An aspartate on one strand of the target, a DUF952 domain-containing protein from an Acidimicrobiales bacterium, lay cradled by CDR2 of the starting nanobody. Every structure and binding effect described here was computed, not measured.

Target sequence: MLLHIISKSDLERAKASGEIAPPSLESEGFVHCSYPDQLLIPANQRFHGRSDLVALVLNPAAIAQPLVVEDSYGSGTSFPHVYGPIPMDAIDRVIDFQPEPDGSFVLPPALRDSSHPDPESS

Starting binder: EVQLLESGGGLVQPGGSLRLSCAASGRDRLILNQAWFRQAPGKERELVSEILISGRTNYADSVKGRFTISRDNSKNTLYLQMNSLKPEDTAVYYCNAQFLEGGELGHYWGQGTLVTVSS

Modelled complex:
Amino acid sequence: MLLHIISKSDLERAKASGEIAPPSLESEGFVHCSYPDQLLIPANQRFHGRSDLVALVLNPAAIAQPLVVEDSYGSGTSFPHVYGPIPMDAIDRVIDFQPEPDGSFVLPPALRDSSHPDPESS
Amino acid sequence: EVQLLESGGGLVQPGGSLRLSCAASGRDRLILNQAWFRQAPGKERELVSEILISGRTNYADSVKGRFTISRDNSKNTLYLQMNSLKPEDTAVYYCNAQFLEGGELGHYWGQGTLVTVSS
């Protein structure tokens, strides 16, 4: 399961352009992604306290650009990087990604189970 | 506020076909994953089919090969083509959609449309 954290407003803009091309693509050459067991590292380091985020579940088979698992910054952990913009049709699911009251994140239940999002009761 | 309105339900004989529609009201929004659910009397609501933002589709095993989910984004309308209908398909069918509108992510339900499959 390949994941990308993005703001709701940036996702709306990506729908209009047809692709996800965050600033990292220009400044670093790739799109930051993560697997479920490492999602909370960037979430708590880069996005602490942000309440405007979603986690995208991506289909790697729909991504033609190179996907490279690497440790570009010497952190001791390798992350999946996509070297090119991600097309909107690579998105399988959009998961609301809200911090806890203290601003930290926990793994949403939907990302432990890659099946359907929970429907609202009623 | 988003509203979903189902139509196309009715009474049909076994082996027949129906096409359900779900029209979404509103504008300037991102439609994400969409789905059909159903609830038979005395049973829990169950997922029938979904269409993901990618266009990839999923079906409950009980309807695979008989039902087809589709959408027309220009009309903001979700469809369910139901072929080879069986009495066990009798249920109220509900439209469900995930929307992102003005920075708000939400799930919305229609009021339902009844499908009765009976001889």

Numbering runs sequentially along each chain, not by an antibody scheme. That aspartate, target D92, formed a salt bridge with binder R56, and neighbouring R93 paired with binder E50. CDR1 and CDR3 covered target V94 and the helix bearing K8, L11, E12 and K15, while the framework met the target's C-terminal tail.

## Candidate 1

The first edits were D28I+I53L+Q98E+H107D. Binder I53 had rested on target I91, Q98 had hydrogen-bonded to the V94 backbone, and H107 had touched E120; D28 had no steady partner. The variant was predicted to engage the target less strongly than the starting design, which was retained. L53 still reached target I91, but E98 and D107 made no lasting contact, and the framework slipped off P119. An added acid may have suited the acidic tail poorly.

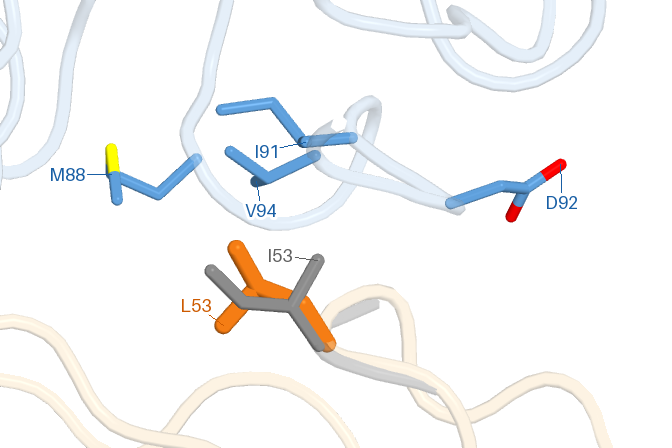
I53L beside target M88, I91, D92 and V94, with the old side chain gray, the new one orange and target residues blue. Dashes in these pictures mark polar contacts in a single prediction; some don't hold up in repeat predictions, and the text doesn't count them.

## Candidate 2

L32T+G103R+H107K altered binder residues that had contacted target V94, E12 and E120, respectively, the glycine through a backbone hydrogen bond. The modelled interface bound far worse. No reliable arrangement emerged, so contacts could not explain the loss.

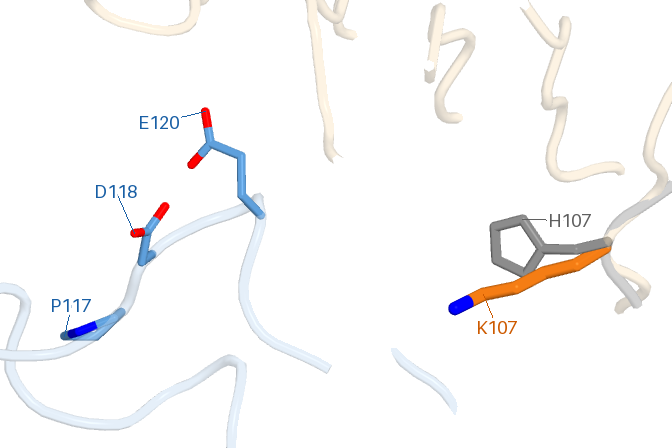
H107K near target P117, D118 and E120.

## Candidate 3

Next came I53F+G102D+L105I. Binder I53 had touched target I91, G102 had grazed E12, and L105 had lain against V94 and D96. In the computed complex, the variant bound more favorably and became the best design so far.

The binder shifted, with F53 spanning target M88, I91 and V94 and making a backbone hydrogen bond to D92. I105 met target K8 and D96, and the D102 backbone bonded to E12 despite their like charges. The ring plausibly covered the hydrophobic patch more fully, although its contribution was not isolated.

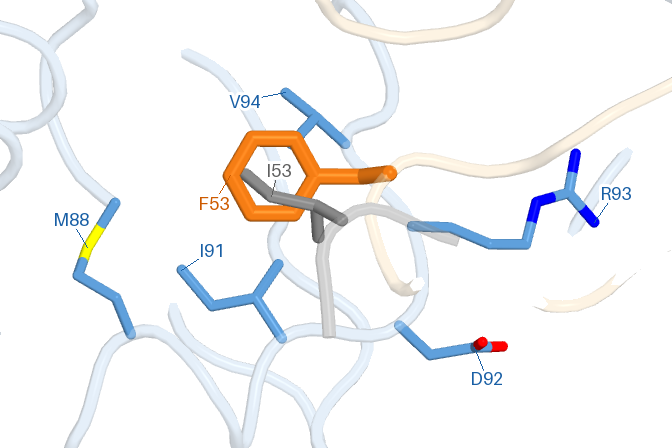
I53F with target M88, I91, D92, R93 and V94.

## Candidate 4

F53L+N58W+L100R+E101F replaced that ring and binder L100, which had nestled against target K8, L11 and E12. E101 had only brushed E12, and N58 had been free. Together the edits seemed to diminish predicted affinity greatly. The binder could not be placed with confidence, perhaps because two nonpolar contacts were disturbed at once.

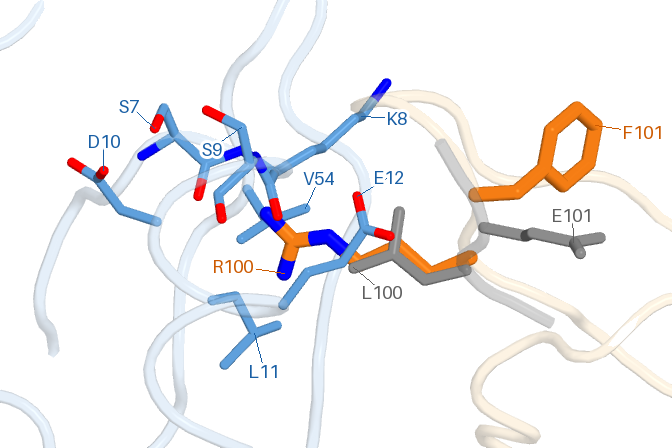
L100R and E101F laid onto the earlier design's pose, near target K8, L11, E12 and V54.

## Candidate 5

Of the binder residues changed by I31N+N33G+Q98E+H107N, only H107 still had a steady partner, target S122. The variant was predicted to engage the target more strongly than candidate 3 and was carried forward.

The binder shifted again: S54 met target D89 and moved its backbone hydrogen bond from D92 to I91, while L52 gained D92 and L100 left L11. The edited residues themselves did no more than graze target V94, through E98, so the benefit was probably indirect.

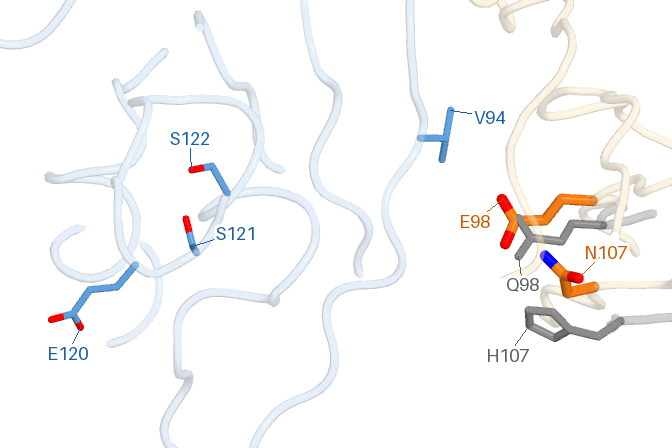
H107N and Q98E with target V94, E120, S121 and S122.

## Candidate 6

In L30W+L52R+G103L, binder L30 had leaned on target L11 and K15, L52 had covered D92 and R93, and G103 had hydrogen-bonded to E12. The computed interface bound far worse than candidate 5's. No dependable structure resulted; larger side chains may have crowded these close contacts.

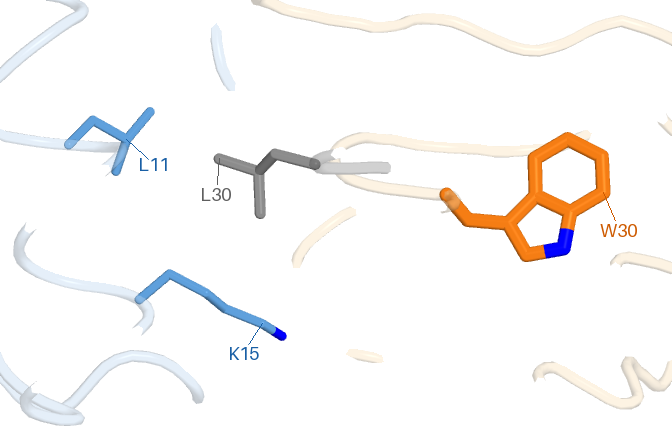
L30W laid onto the earlier design's pose, beside target L11 and K15.

## Candidate 7

L52H+R56W+N58G+L100R centred on CDR2, where L52 had covered target D92 and R93, R56 had touched N59 and paired with D92, and N58 had skimmed R93. Binder L100 had met target K8 and E12. In the modelled complex, the variant bound far less favorably. Its placement was uncertain, though losing the salt bridge and both leucines was a plausible cause.

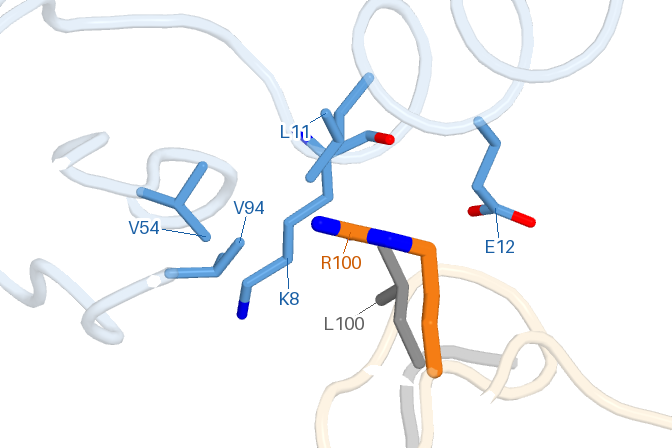
L100R laid onto the earlier design's pose, among target K8, L11, E12, V54 and V94.

## Candidate 8

Before L32Y+L52M+D102G+G103H, binder L32 had sat on target V94 and L52 on D92 and R93, while D102 had brushed E12 and G103 had bonded to it. The edits appeared to reduce predicted affinity sharply. Without a trustworthy pose, crowding by the new rings remained only a guess.

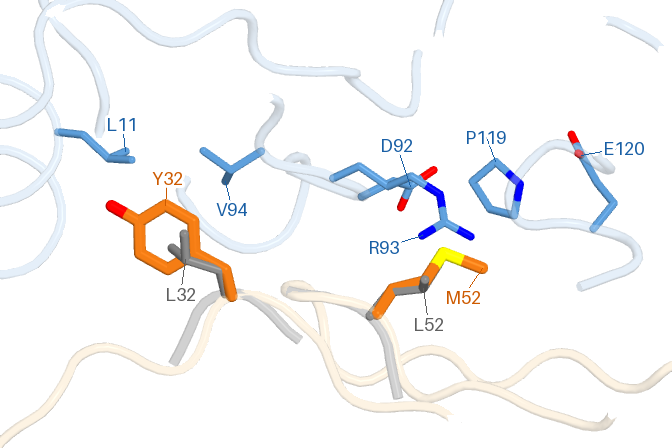
L52M and L32Y with target L11, D92, R93, V94, P119 and E120.

## Candidate 9

R29S+F53L+E101M+G103S changed two unengaged binder residues, along with the ring on target M88, I91 and V94 and the glycine bonded to E12. The variant was predicted to engage the target less strongly than candidate 5. New hydrogen bonds formed to target K15 and E12, and binder L30 reached M88, but L53 covered only I91 of the patch. Those additions apparently could not make up for the ring.

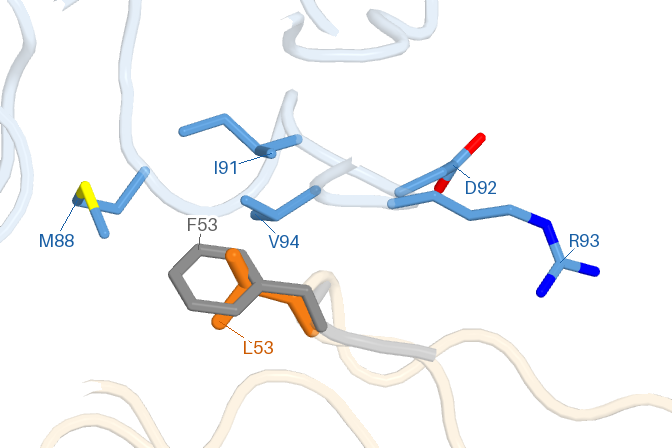
F53L against target M88, I91, D92, R93 and V94.

## Candidate 10

F53Y+L100P+I105L edited the same ring and two CDR3 residues: L100 had touched target K8 and E12, and I105 had touched K8 and D96. The predicted interface bound far worse, with no settled geometry. Leucine at 105 had been accommodated in the starting design, making the tyrosine hydroxyl or proline's backbone restriction likelier culprits.

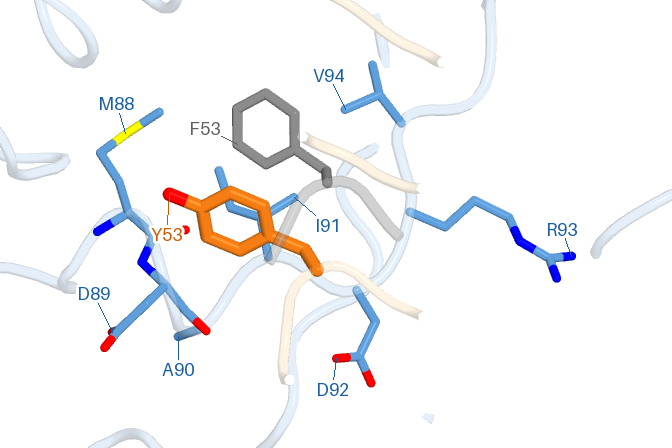
F53Y near target M88, D89, I91, D92 and V94.

## Candidate 11

D28L+R29S+E101Q+G106R changed CDR1 and CDR3 residues that had no lasting hold on the target. The edits seemed to enhance predicted affinity, and this replaced candidate 5 as the best design so far.

None of the new residues made steady contact either, although the binder's G103 backbone gained a hydrogen bond to target K8. The contacts explained little; a more positive binder may have suited this acid-rich site.

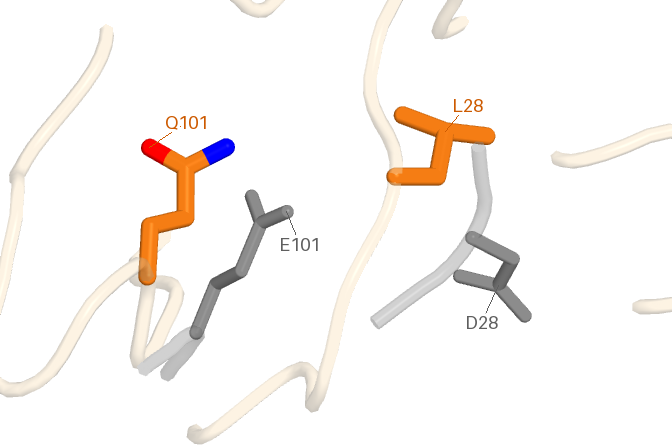
E101Q and D28L, with no target residue close enough to be drawn.

## Candidate 12

F53L+D102S+G103S replaced the ring on the target's hydrophobic patch, the now unengaged D102, and the glycine bonded to target K8. In the computed complex, the variant bound less favorably than candidate 11. L53 kept target I91 and the backbone bond to D92 but lost M88 and V94, while S103 bonded to E12 instead of K8. Thinner hydrophobic coverage was again a likely cause, though inseparable from G103S.

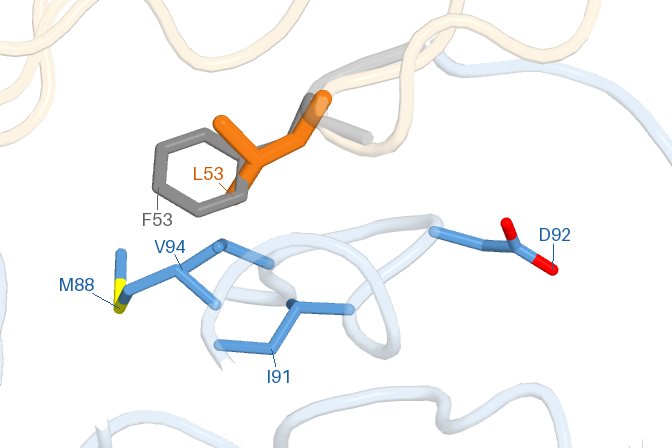
F53L beside target M88, I91, D92 and V94.

## Candidate 13

In R56T+L100R+I105Y, binder R56 had held target N59 and D92, L100 had met K8 and E12, and I105 had met K8 and D96. The variant was predicted to engage the target far less strongly. It sat differently, with R100 salt-bridged to target D89, Y105 bonded to the K15 backbone and T56 grazing K8. These polar contacts seemed a poor substitute for the earlier packing and salt bridge.

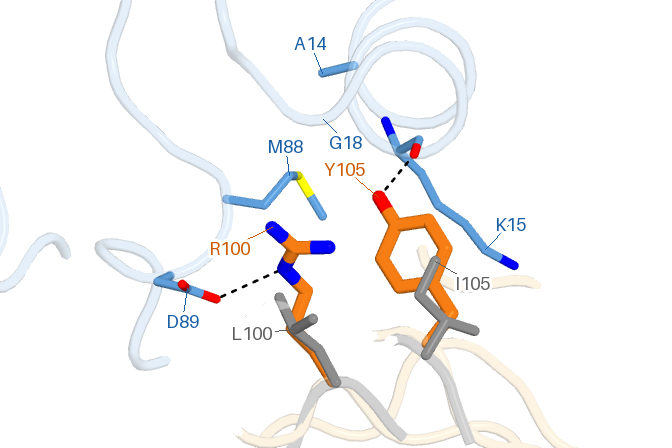
I105Y and L100R, with the old binder laid onto the new pose, near target A14, K15, G18, M88 and D89.

## Candidate 14

L32Y+F53Y+S54R+N96D followed. Binder L32 and F53 had shared the target's hydrophobic patch, S54 had touched target D89 and hydrogen-bonded to I91 and D92, and binder N96 had been free. The modelled interface bound far worse. No convincing complex formed, possibly because arginine could not fit where the small serine had.

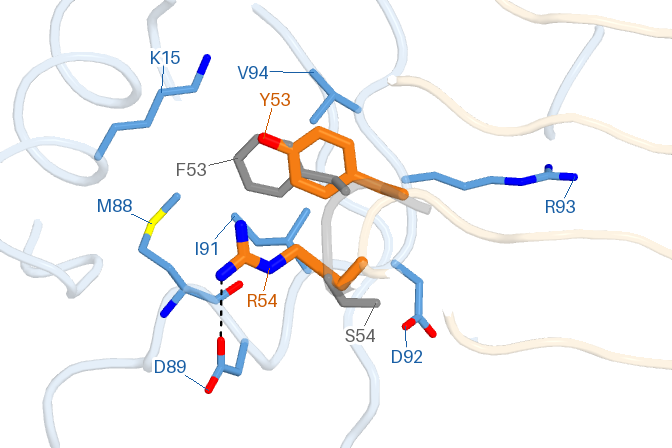
F53Y and S54R with target K15, M88, D89, I91, D92, R93 and V94.

## Candidate 15

Among the binder residues edited in N31D+F99Y+G103S, only G103 had held the target, through its backbone bond to K8. The edits seemed to diminish predicted affinity greatly. D31 gained a salt bridge to target K15, Y99 stayed unengaged, and S103 merely skimmed K8 and E12. Serine may have disturbed a loop shape that glycine allowed, though the contacts hardly explained so large a drop.

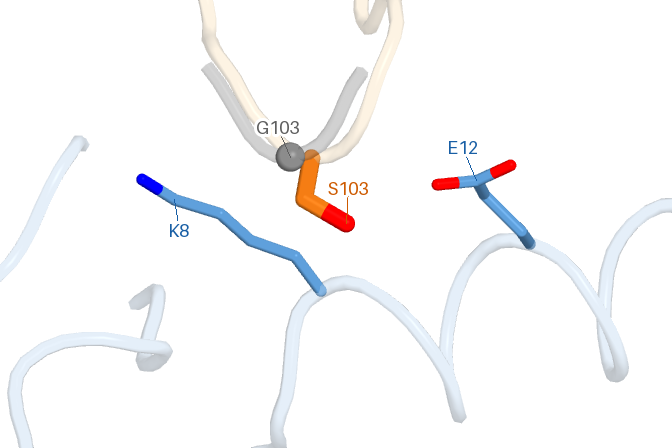
G103S beside target K8 and E12.

## The design and the site

Candidate 11 was the overall best, predicted to bind far better than the start, with a confidently modelled interface. It combined the edits of candidates 3, 5 and 11.

Final binder: EVQLLESGGGLVQPGGSLRLSCAASGRLSLNLGQAWFRQAPGKERELVSEILFSGRTNYADSVKGRFTISRDNSKNTLYLQMNSLKPEDTAVYYCNAEFLQDGEIRNYWGQGTLVTVSS

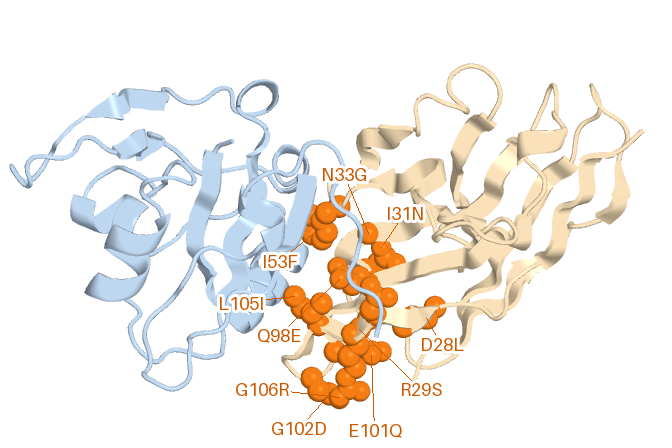
The whole final complex, with the target pale blue, the binder pale orange and side chains that differ from the start as orange spheres.

Because edits always came in groups, each positional preference is an inference. The predictions favored phenylalanine at binder position 53, spanning target M88, I91 and V94. Around it they favored a small hydrogen-bonding S54, an aliphatic L52, and the complementary charges of R56 and E50 facing target D92 and R93. Aliphatic side chains carried most of the rest: L30 on target L11 and K15, L32 on V94, L100 on K8 and E12, and I105 on K8 and D96. Framework F37 met target P119, and glycine at 103 offered its backbone to the helix.

The predictions disfavored variants with leucine or tyrosine at 53, any tested replacement of G103 or R56, or polar, bulky or proline substitutes for the interface leucines. Extra hydrogen bonds or salt bridges did not rescue such variants, and once F53 was in place, the favored edits lay outside this core.